Designing a nanobody against a transglycosylase SLT domain

The target was a transglycosylase SLT domain-containing protein from Alphaproteobacteria, and the sequence used may represent one domain of it. The site considered here was mostly helical, with a little strand and loop, and it mixed hydrophobic, polar and charged side chains.

Target sequence: MPIPLLACMVASAIRYDIPVRVLPVIQKVEGGITGMVHRNTDGSSDLGLMQINTRWVQPLAEISHLPAVQTAARLVSDSCFNVAASALILRTYINEAHGDIMQAIGYYHSHTPSLNAAYRQKVLSTAASMFPPKE

Starting nanobody sequence: EVQLVESGGGLVQPGGSLRLSCAASGFTFSSYFMYWVRQAPGKGLEWVSEIGAENNGKKYPDSVKGRFTISRDNAKNTLYLQMNSLRPEDTAVYYCAKLGLSPDPKSLLYRGQGTLVTVSS

A model of the two together, with the target as the first chain:
């Protein structure tokens, strides 16, 4: 499968100092697409290509100097904006994890240890499939 | 501009209860997920609870689940943490927090000054 919006993912990874393969792997694991809205049982939703949770709408609106409704709409429909937002969220988690990229990736899904660990294993297996080691 | 002011901490015996409050200003409180985090002496920050924007979506780590209850009153811009069955290991400075997106490595969460909770016989 081609990696969607690869140019935006590379640009966002450079901007936020994310290893270049991380964003495509997360997108594949999350299974998001442009326009997608997935409702969660807690009343939040996951938005767009990178399945960004609505808990981030207000923080993103604040940084982007946009109204919250417009920010949410852009997360759903503007996949390069969505990718850039996910990279910033992930950088925030990397900082929380003191540079531990795998812990940060787990935080992208959950701070609950069992859910975090399961997500990291899914990310590792997906990465191995997408980017097999060279000899 | 963002201000979060915690109160309600103090000294309490094991098994006791406390209710923390957090007065919020400088942002649209009712639109943000809110958090309680704590820092025990000599330790890093530990998340304690999460609540969605509409007094919903309440989440807790196993260490406090069943003992602590987060709540909010959006009309009063106030966040609460009811702490029951307190244990010595709950001793910490408790902070009210909201999510921030900052490239500054020290600024993961916007939080107040904190309120000290000491659980001791």
């Amino acid at each position: 499968m081609p990696i969607p919006l690869l140019a935006c993912m590379v640009a966002s990874a450079i901007r936020y100092d994310i290893p270049v393969r991380v964003l495509p792997v997360i997108q594949k694991v999350e299974g998001g697409i442009t326009g997608m809205v997935h409702r969660n049982t807690d009343g939040s939703s996951d938005l767009g290509l990178m399945q960004i949770n609505t808990r981030w709408v207000q923080p993103l609106a604040e940084i982007s100097h946009l109204p919250a409704v417009q920010t949410a709409a852009r997360l759903v429909s503007d996949s390069c904006f969505n990718v850039a937002a996910s990279a910033l969220i992930l950088r925030t988690y990397i900082n929380e994890a003191h540079g531990d990229i795998m812990q940060a990736i787990g935080y992208y899904h959950s701070h609950t240890p069992s859910l975090n660990a399961a997500y990291r294993q899914k990310v590792l297996s997906t990465a191995a499939s997408m980017f097999p080691p060279k000899e | 501009e963002v201000q979060l002011v915690e109160s309600g901490g103090g000294l309490v015996q094991p098994g006791g209860s406390l209710r923390l409050s957090c007065a919020a200003s400088g942002f649209t409180f009712s639109s943000y997920f809110m958090y309680w985090v704590r820092q025990a002496p000599g330790k890093g920050l530990e998340w304690v609870s999460e609540i969605g924007a509409e007094n919903n979506g309440k989440k807790y780590p196993d260490s406090v689940k069943g003992r602590f209850t987060i709540s909010r009153d959006n009309a009063k811009n106030t966040l609460y943490l009811q702490m029951n069955s307190l244990r010595p290991e709950d001793t910490a400075v408790y902070y009210c927090a909201k999510l921030g997106l900052s490239p500054d490595p020290k600024s993961l969460l916007y939080r107040g000054q904190g309120t000290l909770v000491t659980v001791s016989s």

All structures and binding outcomes described here were predicted by computer, and none was measured. Residues are numbered sequentially along each chain, without an antibody numbering scheme. Each mutant was made from the best design so far and compared with it, beginning with the starting nanobody, which could not be placed reliably on the target.

The first mutant, P105A in CDR3, raised predicted affinity and was kept. The nanobody now took a defined position, with its Ala105 against the target's Arg91 and Thr92 and a backbone hydrogen bond to Asn95. Proline restricts the backbone and has no amide hydrogen to donate, so alanine may have let the loop adapt to this helix.

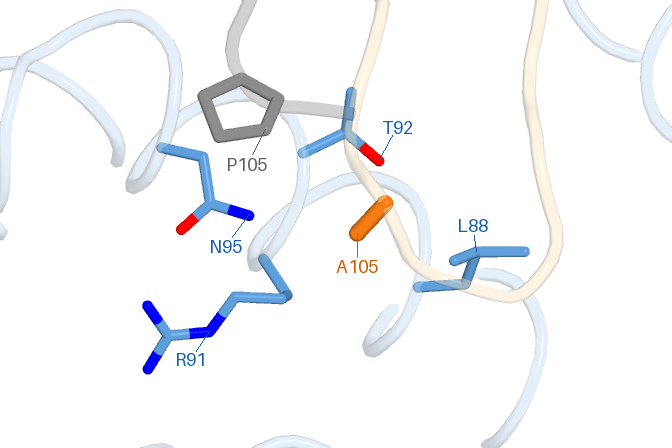
P105A near target Leu88, Arg91, Thr92 and Asn95, with the old binder laid onto the new pose, the old side chain gray, the new one orange and target residues blue. The close-ups each come from a single predicted structure, whose polar contacts are dashed; the discussion ignores those that don't recur across predictions.

With E50Q in CDR2, predicted affinity fell sharply. The binder's Glu50 had formed a salt bridge with target Arg55, and the mutant had no reliable placement. Glutamine is close to glutamate in size but neutral, which suggested that the negative charge mattered. Glu50 stayed.

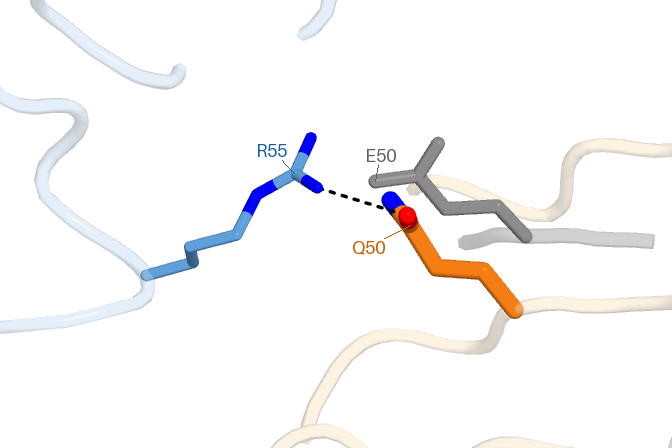
E50Q beside target Arg55.

A105E also brought a large fall in predicted affinity, and alanine was retained. It had rested against target Arg91 and Thr92, whereas glutamate left the binding mode uncertain. An acid near an arginine might look attractive, but this position probably lacked room for a longer, charged side chain.

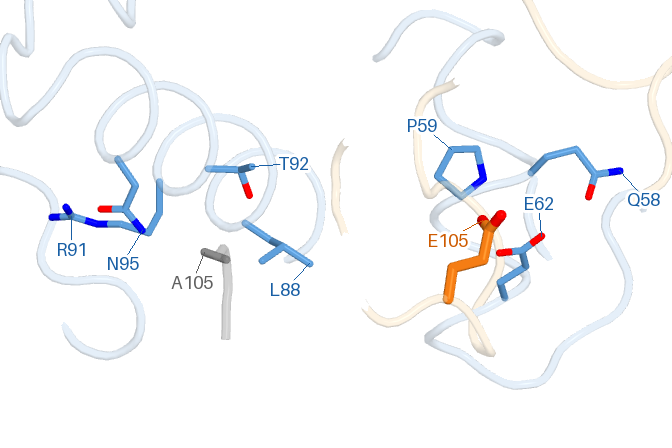
A105E laid onto the earlier design's pose, with target residues including Arg91, Thr92 and Asn95.

The double mutant Y32F+G57H, in CDR1 and CDR2, lowered predicted affinity and was dropped. The binder's Phe32 still lay against target Gln58 and Pro59, but without the tyrosine hydroxyl it lost the hydrogen bond to Glu62. Its His57 made fuller contact with target Asp42 than glycine had. The missing hydrogen bond was a plausible cause, although the effects of the two replacements could not be separated.

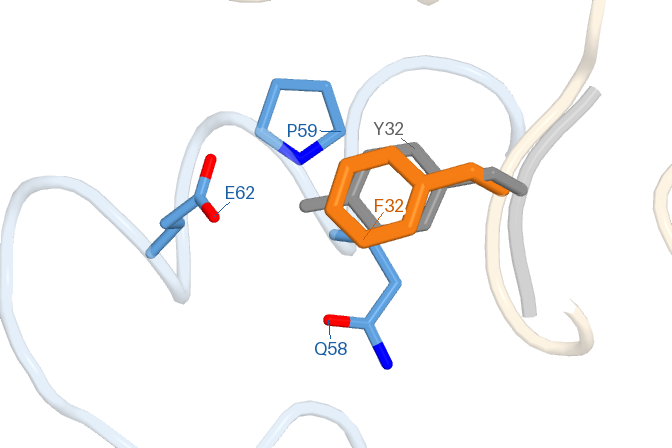
Y32F with target Gln58, Pro59 and Glu62.

F33E in CDR1 left predicted affinity about the same. Like phenylalanine, glutamate lay along target Arg55, and it added a salt bridge to that residue. Elsewhere, binder Leu99 gained contact with target Pro59, while binder Leu101 lost target Thr92. The charge pair may have roughly made up for the missing ring. Phe33 remained.

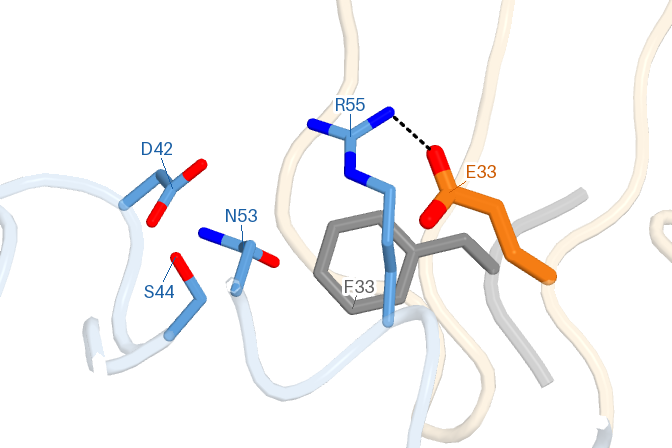
F33E among target Asp42, Ser44, Asn53 and Arg55.

With A53Y+K106G, in CDR2 and CDR3, predicted affinity rose, and both replacements were carried forward. Neither old residue had touched the target consistently. The binder's Tyr53 now hydrogen-bonded to the backbone of target Thr54 and Arg55, while its Gly106 only grazed target Thr92 and Glu96.

Other CDR3 contacts shifted too. Binder Leu99 gained target Pro59, binder Ser107 gained target Tyr93, and the backbone hydrogen bond to target Asn95 passed from binder Ala105 to Pro103. The binder's Leu101 and Ala105 lost contact with target Thr92 and Arg91, respectively. The benefit could have come from tyrosine's reach, glycine's flexibility or both.

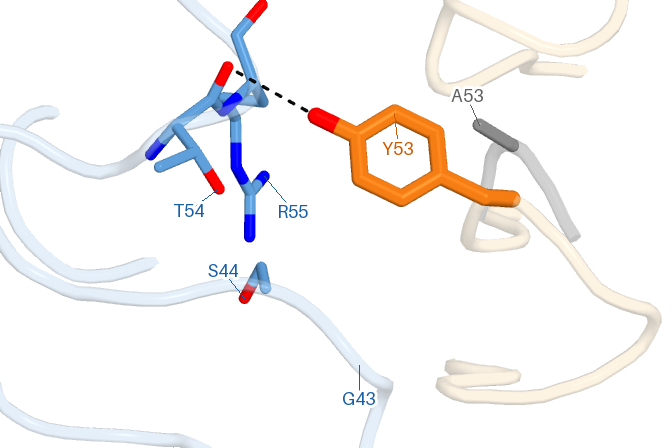
A53Y with target Gly43, Ser44, Thr54 and Arg55.

S107R made little difference to predicted affinity and was not adopted. Serine had touched target Tyr93 and hydrogen-bonded to Glu96 through both backbone and side chain. Arginine merely brushed target Thr92 and formed no salt bridge with Glu96. The contacts did not explain why these losses cost so little.

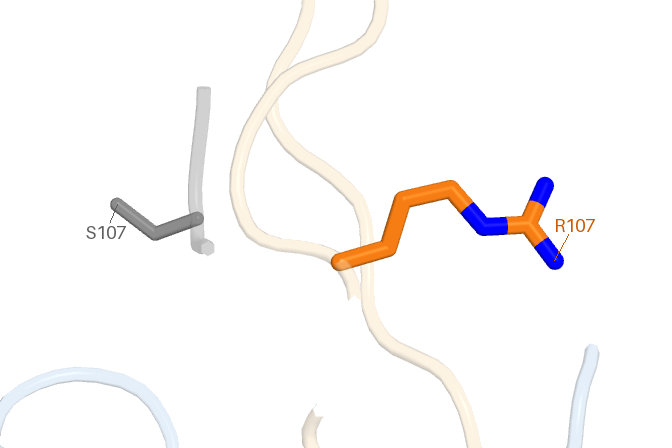
S107R with the old binder laid onto the new pose and no target residue near enough to draw.

L101Y in CDR3 caused predicted affinity to fall, so leucine stayed. It had nestled among the target's Trp56, Pro59, Leu60, Ile63, Leu88 and Ile89. Of these, tyrosine kept only Ile63, and binder Ser107 also lost its backbone hydrogen bond to target Glu96. This hydrophobic pocket seemed poorly suited to a long, flat ring with a polar tip.

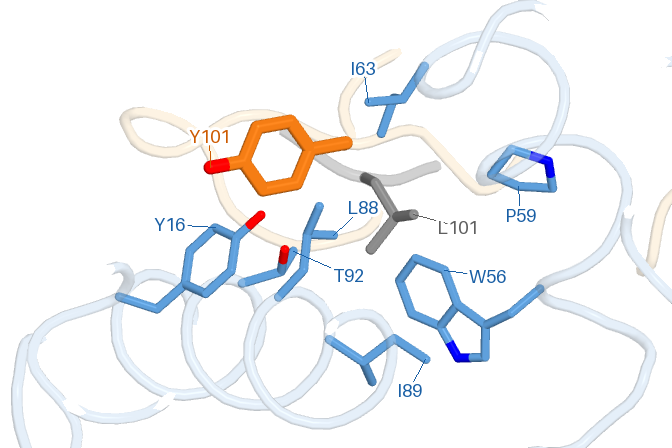
L101Y with target Tyr16, Trp56, Pro59, Ile63, Leu88, Ile89 and Thr92.

F33E was tried again, now alongside Tyr53 and Gly106 in the binder, and predicted affinity fell. In this design Phe33 touched target Ser44 as well as Arg55. Glutamate again formed a salt bridge with Arg55 but gave up Ser44. Although binder Lys59 gained a salt bridge with target Asp42, the binder lost hydrogen bonds from its Asn56 to the Asp42 backbone and from its Pro103 backbone to target Asn95, and its Ser107 left target Tyr93. The cost of a replacement evidently depended on the surrounding sequence. Phe33 was retained.

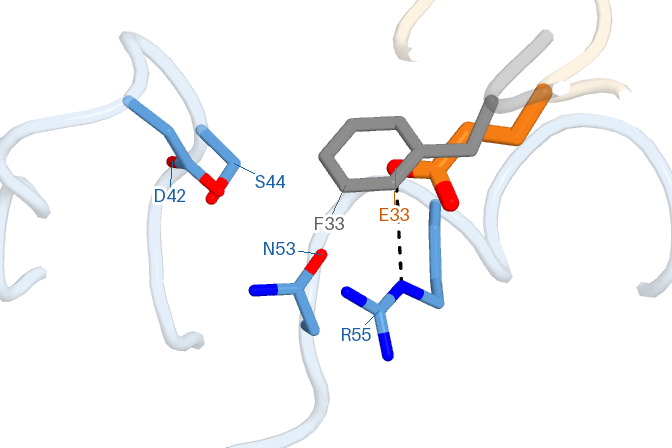
F33E shown with target Asp42, Ser44, Asn53 and Arg55.

After G106N, predicted affinity held roughly steady, and glycine stayed. Its faint contacts with target Thr92 and Glu96 gave way to a faint one with Asn95. Binder Ala105 gained contact with target Arg91 and Thr92 and a backbone hydrogen bond to Asn95. In exchange, the binder lost its Asn56 hydrogen bond to target Asp42, its Lys98 salt bridge with target Glu62 and its Leu99 contact with target Pro59. Gains and losses apparently balanced.

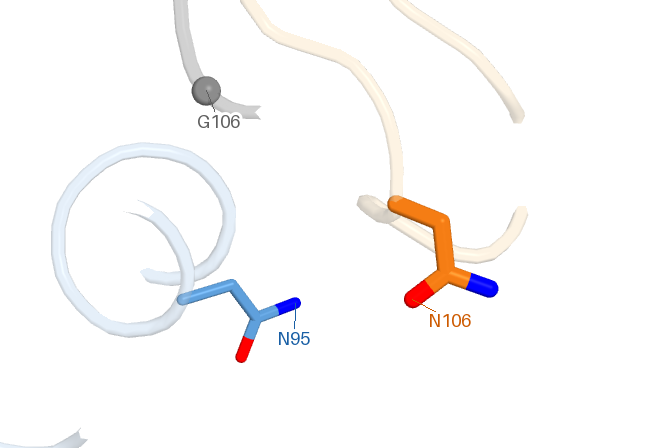
G106N near target Asn95, with the old binder laid onto the new pose.

L99I in CDR3 lowered predicted affinity and was discarded. Leucine had spanned target Arg55, Trp56 and Pro59, but isoleucine reached only Trp56. Binder Lys98 lost its salt bridge with target Glu62, binder Leu101 lost target Ile89, and the backbone bond to target Asn95 moved from binder Pro103 to Ala105. Simply moving the side chain's branch nearer the backbone seemed enough to disturb the loop's fit.

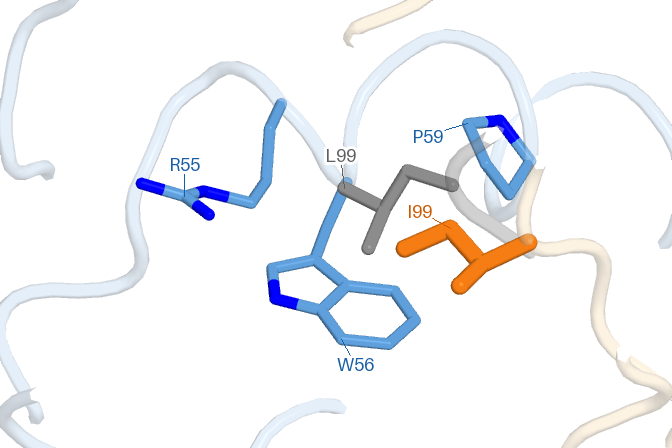
L99I against target Arg55, Trp56 and Pro59.

The pair L101Q+S102L produced a steep fall in predicted affinity, and neither replacement was kept. The binder's Leu101 had filled the hydrophobic pocket while its Ser102 only skimmed target Thr92, and the mutant gave no dependable complex. A polar amide in that pocket was the likelier problem, but leucine at 102 could have contributed.

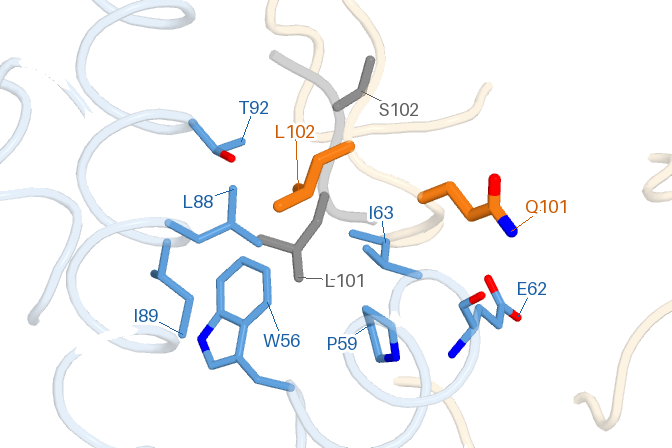
L101Q+S102L laid onto the earlier design's pose, with target residues including Trp56, Pro59, Leu88, Ile89 and Thr92.

L99W sent predicted affinity far down as well. Where leucine had fitted against target Arg55, Trp56 and Pro59, tryptophan left the nanobody without a convincing placement. Together with the isoleucine result, this suggested that the position needed a particular size and shape as well as hydrophobicity. Leu99 stayed.

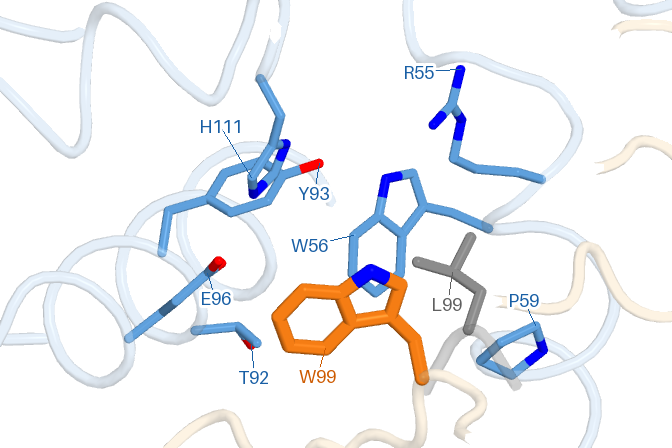
L99W with target Arg55, Trp56, Pro59, Thr92, Tyr93, Glu96 and His111.

With S31G in CDR1, predicted affinity rose, and this mutant became the best design so far. Serine had rested on target Gln58, which glycine hardly reached. The new contacts appeared in CDR3, where binder Ser102 and Ala105 made backbone hydrogen bonds to target Thr92 and Asn95, respectively. Removing a side chain in one loop may have let another settle more closely.

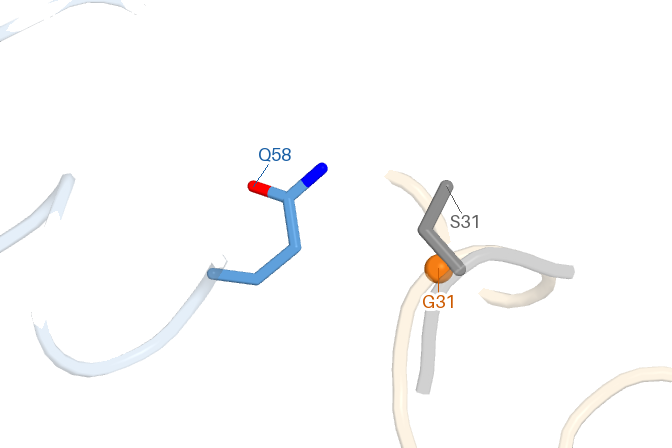
S31G beside target Gln58.

G100R in CDR3 raised predicted affinity and was carried forward. Glycine had lightly touched target Trp56, Pro59 and Thr92, and arginine only brushed Trp56. Binder Tyr53 gained contact with target Gly43 and a hydrogen bond to Thr54, and binder Ala105 regained target Arg91. Meanwhile, the binder lost its Lys98 salt bridge with target Glu62, its Ser102 bond to target Thr92 and its Pro103 contact with target Leu88. Arginine's own contacts did not explain the rise, which may have come from a change in loop shape.

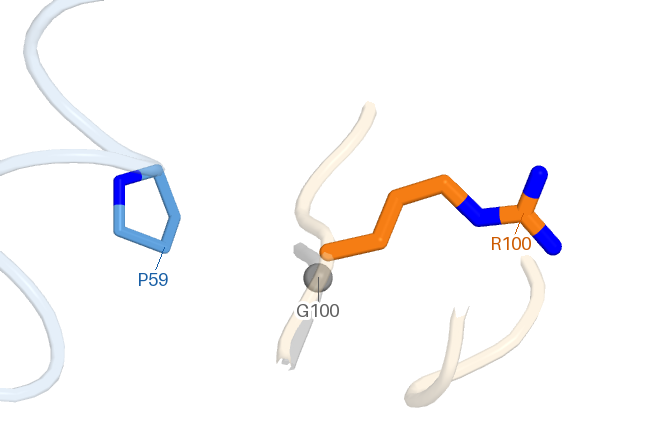
G100R near target Pro59.

For G57H+L101D, predicted affinity fell heavily, and the mutant was set aside. The binder's Gly57 had grazed target Asp42, and its Leu101 had sat among target Trp56, Pro59, Leu60, Leu88 and Ile89. Afterward no binding mode could be trusted. Burying a charge in that pocket would be costly, though His57 was never tested alone and could have shared the blame.

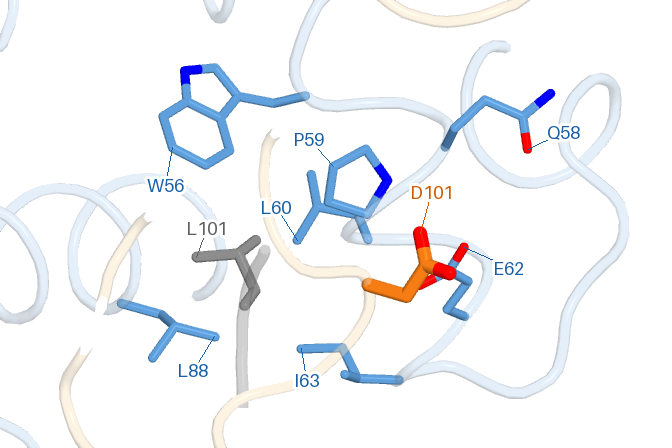
L101D laid onto the earlier design's pose, with target residues including Trp56, Pro59, Leu60, Ile63 and Leu88.

F33S led to a large fall in predicted affinity and was rejected. Phenylalanine had covered target Asp42, Ser44 and Arg55, whereas serine scarcely reached Arg55. Binder Tyr35 lost its hydrogen bond to Arg55, and binder Tyr53 lost target Gly43 and Ser44. A salt bridge from binder Lys59 to target Asp42 and contact between binder Pro103 and target Leu88 did not compensate. Serine was probably too short to cover Arg55 or support its neighbors, roles that glutamate had partly filled.

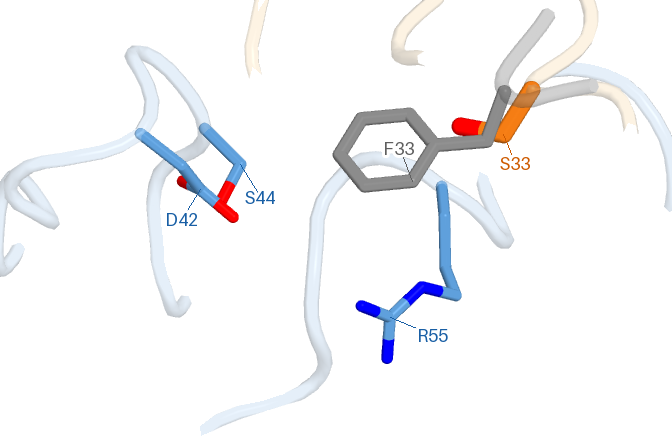
F33S with target Asp42, Ser44 and Arg55.

The best design overall was S31G+A53Y+G100R+P105A+K106G. Its predicted affinity was far above that of the start, and its interface was modelled with confidence.

Final nanobody sequence: EVQLVESGGGLVQPGGSLRLSCAASGFTFSGYFMYWVRQAPGKGLEWVSEIGYENNGKKYPDSVKGRFTISRDNAKNTLYLQMNSLRPEDTAVYYCAKLRLSPDAGSLLYRGQGTLVTVSS

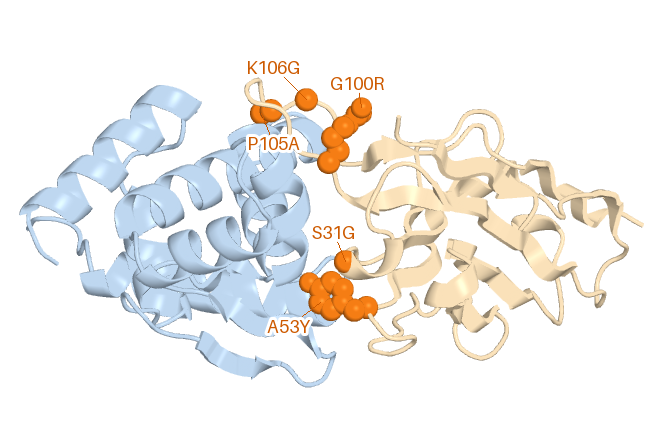
The whole final complex, with the target pale blue, the binder pale orange and side chains that differ from the start as orange spheres.

Against this target, the predictions favored a binder that combined a close hydrophobic fit with a network around target Arg55. Leucine suited binder position 101, in the pocket lined by target Trp56, Pro59, Leu60, Leu88 and Ile89, and also position 99, against target Arg55 and Trp56. Around Arg55, they favored an acid at binder position 50 and an aromatic ring at 33. The binder's Tyr32, Tyr35 and Tyr53 supplied hydrogen bonds, and its Leu108 lay against target Trp56, Thr92, Tyr93 and Glu96, although none of these was tested alone.

The predictions also favored glycine at binder position 31, alanine at 105 and arginine at 100, with Tyr53 and Gly106 supported as a pair. They argued against neutralizing position 50, shrinking 33, placing proline or glutamate at 105, changing the branching or bulk at 99, or putting a bulky, polar or charged side chain at 101.